# Minibinder variants against a Thermoprotei MutT/nudix family protein

The target is a MutT/nudix family protein from Thermoprotei.

Target sequence: MTKKCIVTSGVLVENGKVLMVKHKRLGVYIYPGGHVEHNETPIEAVKREFEEETGIVVEPIGFTYGIIDENAVERPMPLVILEEVVKYPEETHIHFDLIYLVKRVGGDLKNGEWIDVREIDRIETFPNVRKVVSLALSTLYRLGKI

Starting binder sequence: NLTAKELERQGDLMLILILEFRDNHTSPEADEAFRELSRMYLAYEEVRENSGDQELLRKLFEEFIEYYREAEAAQ

Co-folded model of the target and the binder:
């Protein structure tokens, strides 16, 4: 049976390093994140999961277009959206992954490892991670100019 | 003089270029260039974090860019 889930992930890059955690079931390094719960926005989910898994309090950042009124507050765009095939021993999952670029706004690191972005191909992780982290760096650079 | 933020952005640019080079080139020669680019980046960052010597940082950045261009052309 193939399950389809909306998930969210947070990419935190500081001092040339990305904060990663071990996947509970797959044992590979991934971004902090998890499923979007009932009555929860993806922004709320990534903040909740990031703090739960690492102790770090984050805020999503990204491009906005100034589309705001009395009925709406604009939220940053995800860095990228990936539809991921996750193969568990008992079943395959399809994760619609809203991957946000995030910044630290509080908390203390209680779990996770800072991985040098130049060394991602030396850790056990998914093949797309290096490209996503590269995109995160380029996006951080562009946001500083905008 | 460059501000601390501007110097940090130079370091970020160097890192971006290193990752792009890694993505685009996989030969043994490219692996060696990737390692050299990494060493130059680390030297830049050490100076930036410790002394902040503007003249040395400018020289290190220029040397990085020159080496990067030569490494790209060799691929």
């Amino acid at each position: 049976m193939t399950k389809k889930c909306i998930v969210t992930s947070g990419v935190l890059v500081e001092n040339g390093k990305v904060l990663m955690v071990k996947h509970k079931r797959l044992g590979v390094y991934i971004y902090p994140g998890g499923h979007v719960e009932h009555n929860e926005t993806p922004i709320e989910a990534v903040k909740r999961e990031f703090e739960e898994e690492t102790g770090i309090v984050v805020e999503p950042i990204g491009f906005t277009y100034g589309i705001i009124d009395e009925n709406a507050v604009e939220r940053p765009m995800p860095l990228v959206i990936l539809e991921e095939v996750v193969k568990y021993p008992e079943e395959t999952h399809i994760h619609f992954d809203l991957i946000y670029l995030v910044k630290r706004v509080g908390g203390d690191l209680k779990n996770g490892e800072w991985i040098d972005v130049r060394e991602i191909d030396r850790i056990e992780t998914f093949p797309n991670v290096r490209k996503v982290v590269s995109l995160a760096l380029s996006t951080l650079y562009r946001l500083g100019k905008i | 003089n460059l501000t601390a933020k501007e110097l940090e952005r130079q370091g970020d640019l160097m890192l971006i270029l290193i990752l792009e080079f890694r993505d685009n080139h996989t030969s043994p020669e490219a692996d060696e260039a990737f390692r050299e680019l990494s060493r130059m980046y680390l030297a830049y960052e050490e100076v930036r974090e410790n002394s902040g010597d503007q003249e040395l940082l400018r020289k290190l950045f220029e040397e990085f860019i020159e080496y990067y261009r030569e490494a790209e052309a060799a691929q």

All structures and binding effects described here are computed predictions, and experiments might show something different.

## Step 1. Positions 9, 13 and 16

The starting binder receives three swaps in its first helix: R to V at position 9, L to I at position 13 and I to Y at position 16. Predicted binding is weaker, and the start remains the running best.

All three original side chains lie against target Y141. Binder R9 also hydrogen-bonds to that tyrosine's backbone, while I16 reaches target L137 and S138. The variant cannot be placed reliably on the target, and the loss cannot be assigned to any one swap.

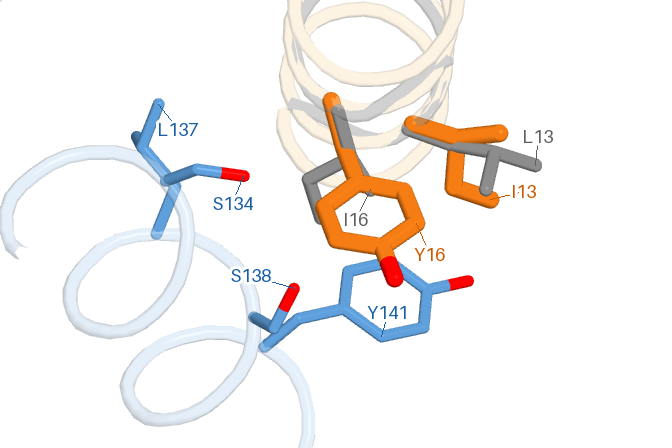
The swaps I to Y at position 16 and L to I at position 13 are laid onto the earlier design's pose, with old side chains in gray, new ones in orange and target S134, L137, S138 and Y141 in blue. Throughout, dashed lines are the polar contacts of just the one model drawn; the text follows the consensus of the predictions, so the two can differ.

## Step 2. Positions 9 and 41

Swapping R to I at position 9 and Y to L at position 41 makes the modelled interface deteriorate, so neither swap is kept.

Isoleucine cannot reproduce the side-chain hydrogen bond from binder R9 to target Y141, and leucine lacks the ring that binder Y41, in the second helix, sets against target R118. Either loss could matter, but the variant's position is too uncertain to tell.

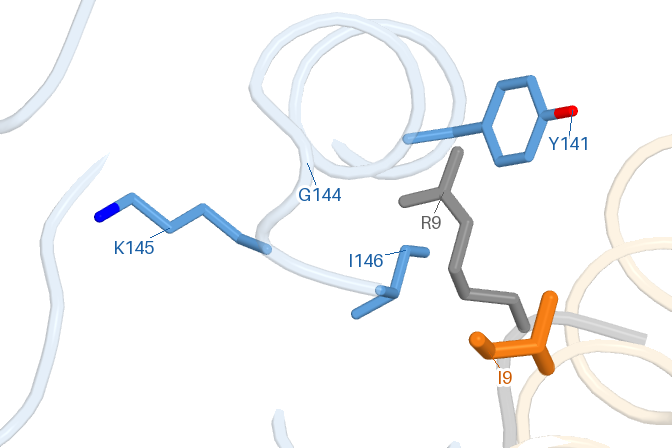
The swap R to I at position 9 is shown with target Y141, G144, K145 and I146.

## Step 3. Positions 12 and 18

The first helix changes from D to L at position 12 and from I to V at position 18. Predicted binding is stronger, and this variant becomes the running best.

Binder D12 only grazes target Y141, whereas L12 nestles among target L137, L140, Y141 and I146. This hydrophobic patch plausibly suits leucine better than a carboxylate, which is costly to remove from water. Binder V18 retains the contact with target R118, while binder L19 shifts from target S134 and L137 toward R118. The contacts point to position 12, although this step does not separate the swaps.

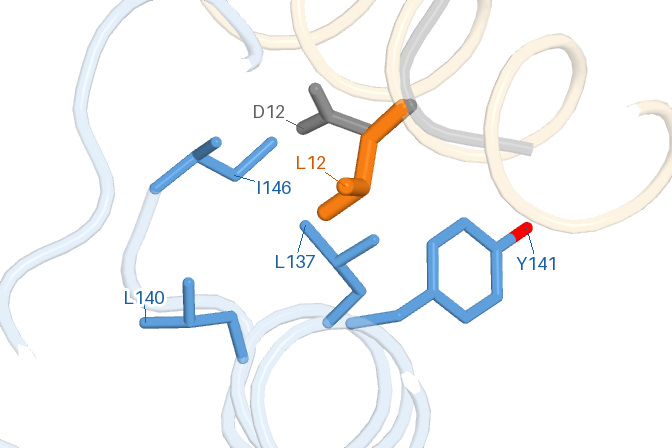
The swap D to L at position 12 is shown with target L137, L140, Y141 and I146.

## Step 4. Position 42

With L to W at position 42, in the second helix, predicted binding is weaker. The leucine stays.

Binder L42 rests against target R118, but the tryptophan finds no lasting partner. Binder V18 also loses contact with R118, suggesting that the bulky ring fits this region poorly. New hydrogen bonds, from binder R9 to the target G144 backbone and from the binder S38 backbone to R118, apparently do not compensate.

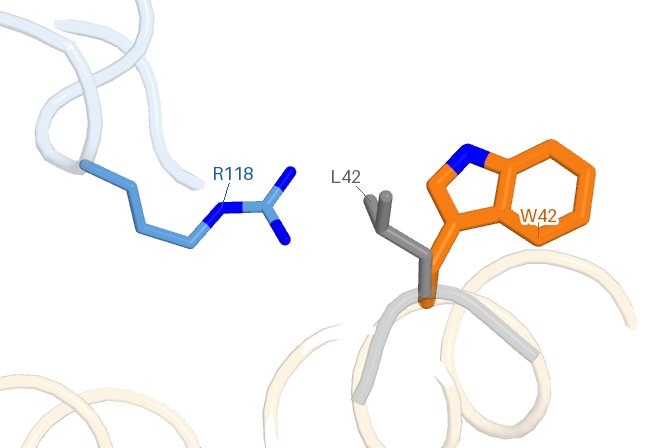
The swap L to W at position 42 is shown with target R118.

## Step 5. Position 12

The swap L to M at position 12 leaves predicted binding essentially unchanged, and the running best keeps L12.

Methionine meets the same target residues as leucine: L137, L140, Y141 and I146. The patch therefore seems to accept either of these similarly sized nonpolar side chains. An added hydrogen bond between binder D23 and target S134 brings no evident benefit.

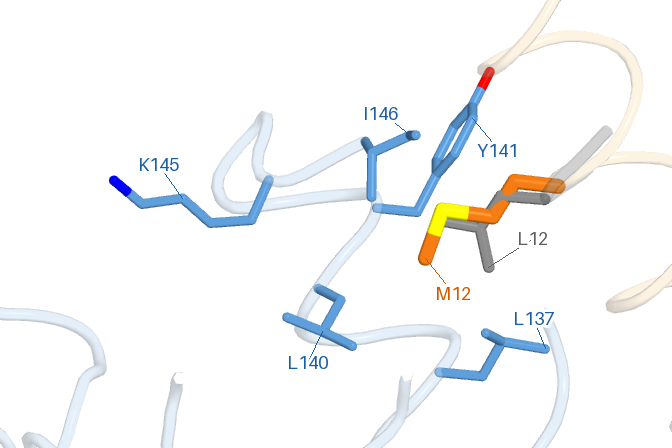
The swap L to M at position 12 is shown with target L137, L140, Y141, K145 and I146.

## Step 6. Positions 8, 12 and 16

This step combines E to V at position 8, L to F at position 12 and I to L at position 16. The modelled interface deteriorates sharply, and the swaps are discarded.

In the running best, binder E8 touches target I146, binder L12 covers the hydrophobic patch, and binder I16 lies against target L137 and Y141. No dependable binding arrangement emerges for the variant. A rigid ring at 12 or altered branching at 16 could spoil the fit, and an effect of position 8 cannot be excluded.

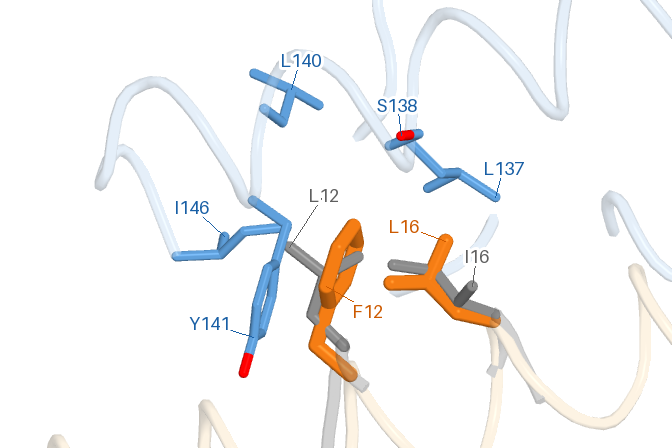
The swaps L to F at position 12 and I to L at position 16 are shown with target L137, S138, L140, Y141 and I146.

## Step 7. Position 13

The only swap is L to I at position 13. Predicted binding is much weaker, so L13 is retained.

Binder L13 leans on target Y141, and with isoleucine the complex is no longer well defined. The two residues have the same size, but isoleucine branches closer to the backbone and is less favorable in a helix. This suggests that the position needs a particular shape as well as hydrophobicity.

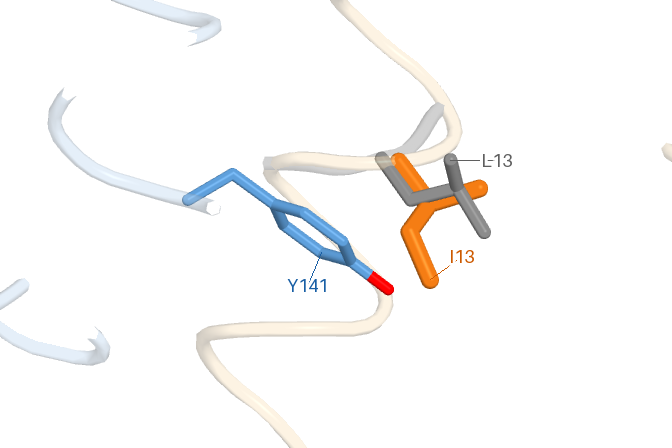
The swap L to I at position 13 is laid onto the earlier design's pose beside target Y141.

## Step 8. Position 22

After the swap R to N at position 22, predicted binding is about the same. The running best does not change.

Binder R22, late in the first helix, hydrogen-bonds to the backbone of target R118 but also sits near the positive charge of target R130. The shorter asparagine makes no persistent contact, so losing the bond and relieving the repulsion may roughly cancel. Elsewhere, binder R9 comes close to the similarly charged target K145.

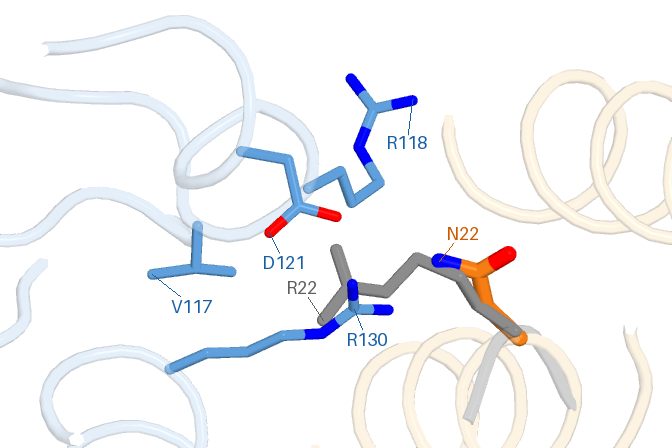
The swap R to N at position 22 is shown with target V117, R118, D121 and R130.

## Step 9. Positions 22, 35 and 49

Here the swaps are R to A at position 22, R to E at position 35 and E to L at position 49. The modelled interface holds roughly level, and none is carried forward.

Binder A22 gives up the hydrogen bond to target R118 and only brushes target R130, again suggesting that R22 is dispensable. In the second helix, position 35 has no stable target partner with either charge, and position 49 stays in marginal contact with target N15.

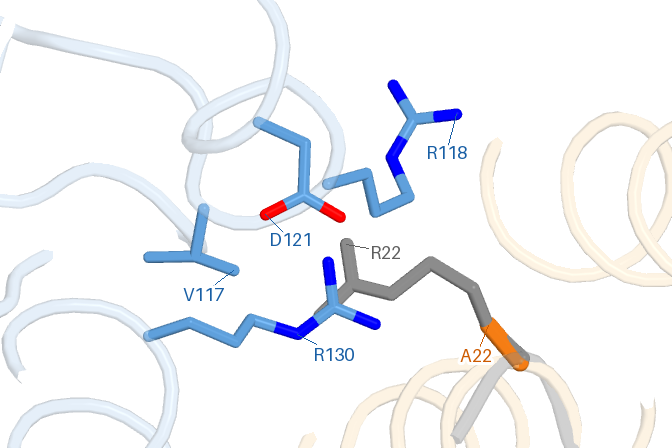
The swap R to A at position 22 is shown with target V117, R118, D121 and R130.

## Step 10. Positions 8, 12 and 16

Together, E to F at position 8, L to F at position 12 and I to L at position 16 make predicted binding far weaker. The running best stands.

The replaced residues collectively contact target L137, L140, Y141 and I146, and the variant's new contacts cannot be read with confidence. The outcome resembles step 6, casting suspicion on the shared F12 and L16. However, both variants also lose binder E8, so the cause remains unresolved.

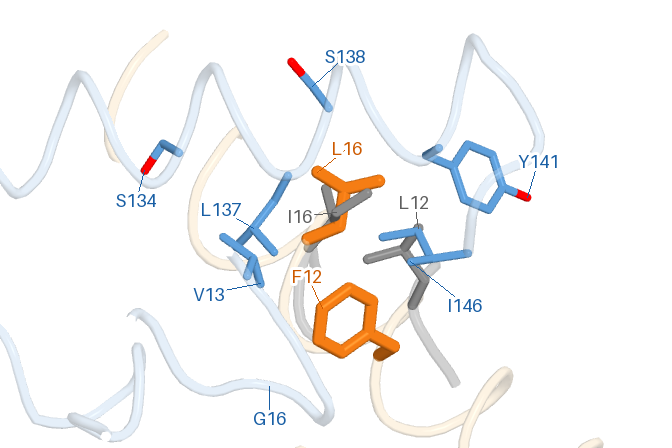
The swaps L to F at position 12 and I to L at position 16 are shown with target residues including S134, L137, S138, Y141 and I146.

## Step 11. Positions 12 and 24

The binder changes from L to V at position 12 and from N to L at position 24. The modelled interface deteriorates, and both swaps are dropped.

Binder V12 still touches target Y141 and I146 but no longer reaches L137 or L140. Position 24 has no sustained target contact before or after, making valine's shorter reach the likelier explanation, though it is not tested alone. Binder R9 gains a hydrogen bond to the target I146 backbone and binder L19 regains target S134, without offsetting the loss.

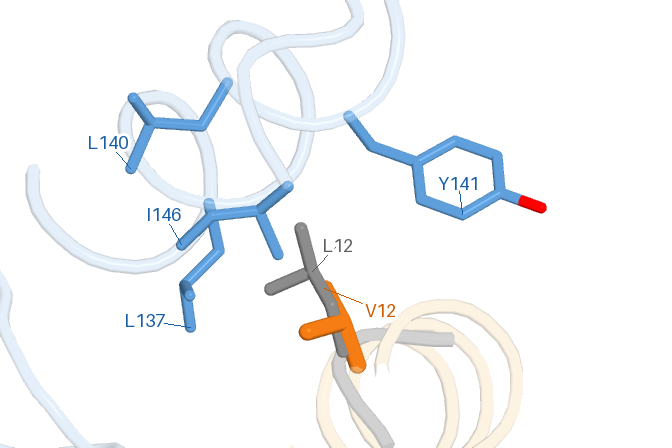
The swap L to V at position 12 is shown with target L137, L140, Y141 and I146.

## Step 12. Positions 9 and 22

When R to E at position 9 accompanies R to N at position 22, predicted binding is much weaker. Neither swap is adopted.

The original arginines hydrogen-bond to the backbones of target Y141 and R118, respectively, and the variant has no trustworthy placement. Because N22 alone makes little difference in step 8, position 9 is the probable cause. Glutamate is shorter than arginine and cannot donate a side-chain hydrogen bond to a backbone carbonyl.

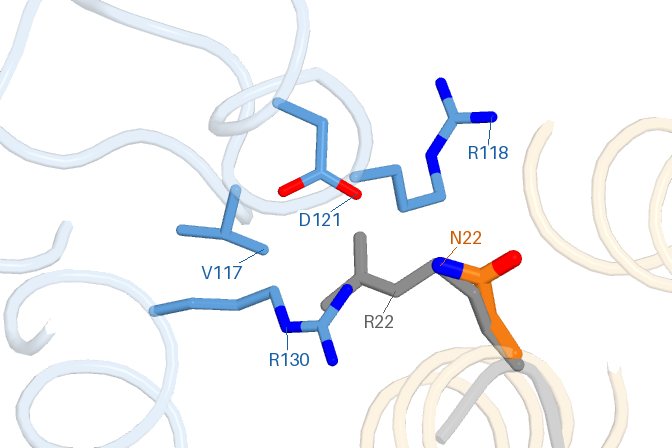
The swap R to N at position 22 is laid onto the earlier design's pose with target V117, R118, D121 and R130.

## Step 13. Position 19

The swap L to P at position 19 causes a large deterioration of the modelled interface and is not kept.

Binder L19 sits against target V117 and R118, whereas the proline variant settles into no clear binding position. Proline removes the projecting side chain and lacks the backbone hydrogen needed for helical hydrogen bonding. It probably distorts the helix that carries most of the interface.

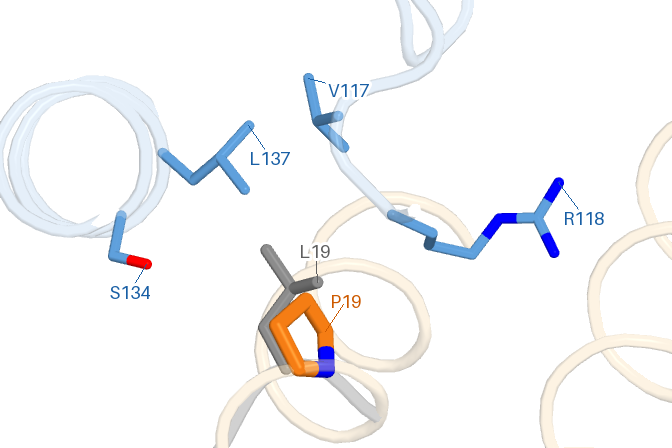
The swap L to P at position 19 is shown with target V117, R118, S134 and L137.

## Step 14. Position 22

With R to P at position 22, predicted binding is weaker, and the running best retains arginine.

The side chain that bonds to the target R118 backbone is gone, and the binder's placement becomes uncertain. Since asparagine and alanine are tolerated here, proline's effect on the helix is a more plausible cause than the missing contact.

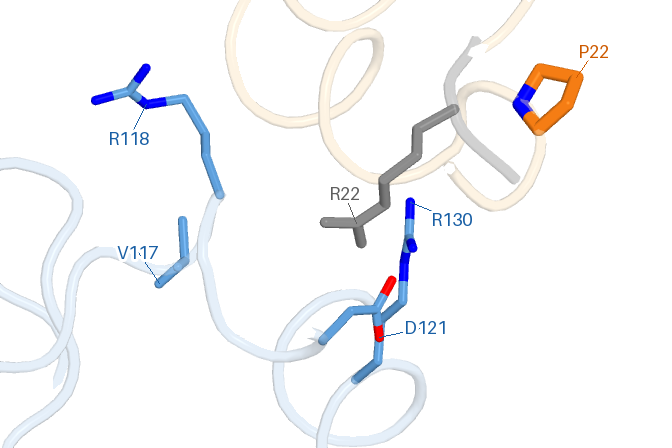
The swap R to P at position 22 is shown with target V117, R118, D121 and R130.

## Step 15. Position 18

The swap V to I at position 18 restores the starting residue. The modelled interface improves, giving a new running best.

Both residues touch target R118, so the contacts alone do not explain the gain. Isoleucine's extra carbon may cover more of the arginine's aliphatic stem or help stabilize the helix. The binder now differs from the start only by L12, which isolates that swap as favorable in the predictions.

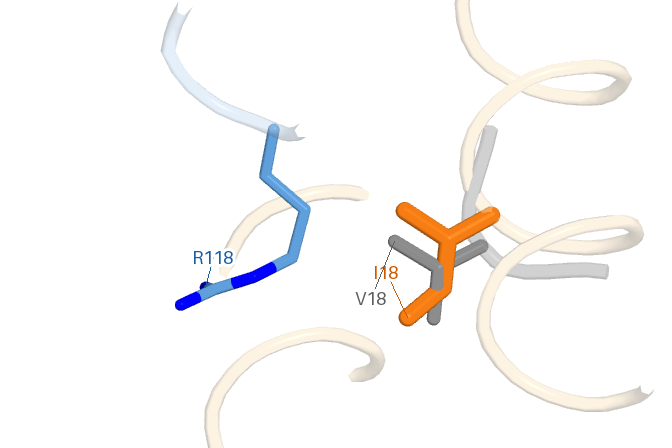
The swap V to I at position 18 is shown with target R118.

## Step 16. Position 19

Changing L to F at position 19 weakens predicted binding, so L19 stays.

In the running best, binder L19 contacts target V117. Phenylalanine keeps that contact and extends to target R130, S134 and L137, while binder R9 approaches the like charge of target K145. The broader contact does not account for the decline, but the larger ring may push the helix out of its preferred position.

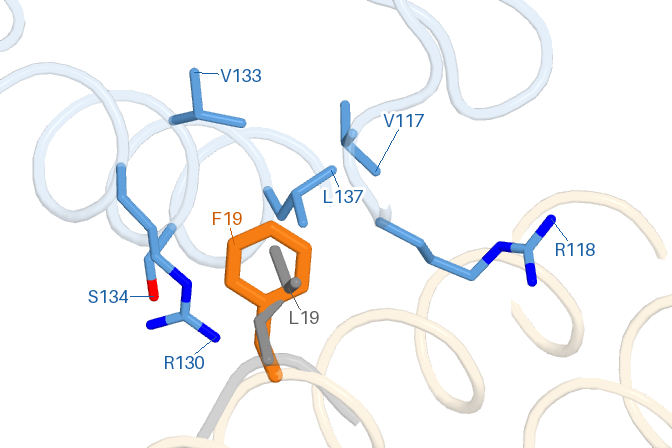
The swap L to F at position 19 is shown with target V117, R118, R130, V133, S134 and L137.

## Step 17. Positions 35, 42 and 49

The second helix receives R to E at position 35, L to D at position 42 and E to K at position 49. Predicted binding is much stronger, and all three swaps enter the running best.

Binder E35 forms a salt bridge with target R122, where R35 had no regular partner. Binder D42 replaces a nonpolar contact with target R118 by a salt bridge, and binder K49 only skims target N15. Binder S38 now hydrogen-bonds to R118 through its backbone instead of its side chain.

Matching the target's arginines with acidic residues plausibly explains the gain, but no single swap can be credited. E35 forms no such bridge in step 9, so its role may depend on the accompanying residues.

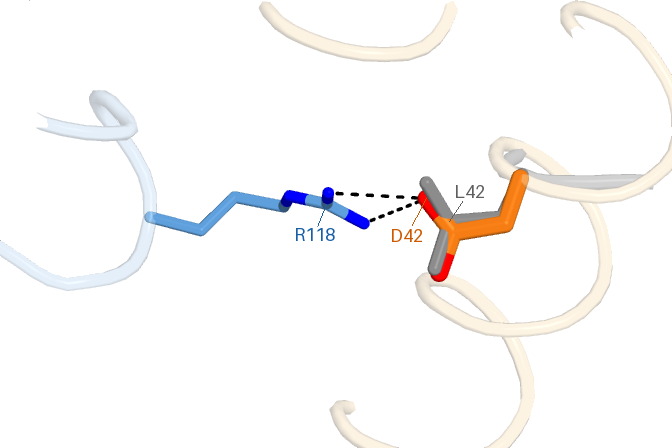
The swap L to D at position 42 is shown with target R118.

## The resulting design

The overall best is the variant from step 17, which differs from the start by L12, E35, D42 and K49. Its predicted binding is far stronger than the start's, and its interface is modelled with confidence.

Final binder sequence: NLTAKELERQGLLMLILILEFRDNHTSPEADEAFEELSRMYDAYEEVRKNSGDQELLRKLFEEFIEYYREAEAAQ

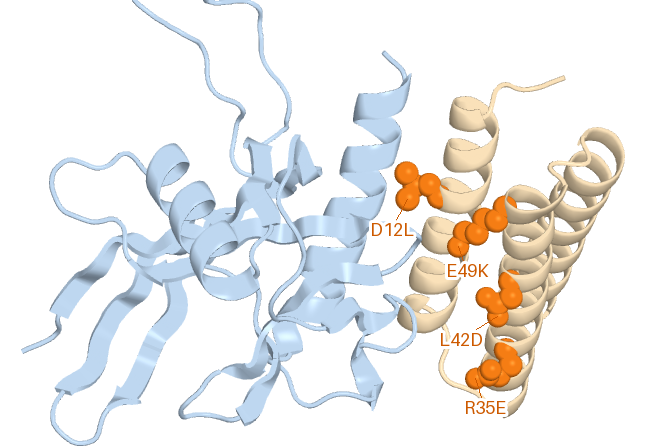
The whole final complex is shown with the target in pale blue, the binder in pale orange and side chains that differ from the start as orange spheres.

## What the predictions favor

The predictions favor a first helix with a closely fitted nonpolar face against target L137, L140 and Y141. Binder position 12 does best with leucine or methionine, and position 13 prefers leucine to isoleucine. Binder R9, which bonds to the target Y141 backbone, and I16 also appear worth keeping, although they are changed only alongside other residues. Near target V117 and R118, isoleucine is preferred at binder position 18 and leucine at 19.

Around this core, the best model pairs acidic binder residues with target arginines: D23 with R130, E35 with R122 and D42 with R118. Target R118 is also surrounded by binder L15, I18, L19, S38 and Y41, and so engages both helices. Binder R22 bridges to target D121 in the final model, but earlier variants tolerate asparagine or alanine there.

The predictions disfavor proline at binder positions 19 and 22, large aromatic residues at 19 and 42, and aspartate at 12. Valine and phenylalanine at 12 also warrant caution, though the evidence comes from combined swaps. Overall, matching shape and charge serves predicted binding better than adding hydrophobic bulk.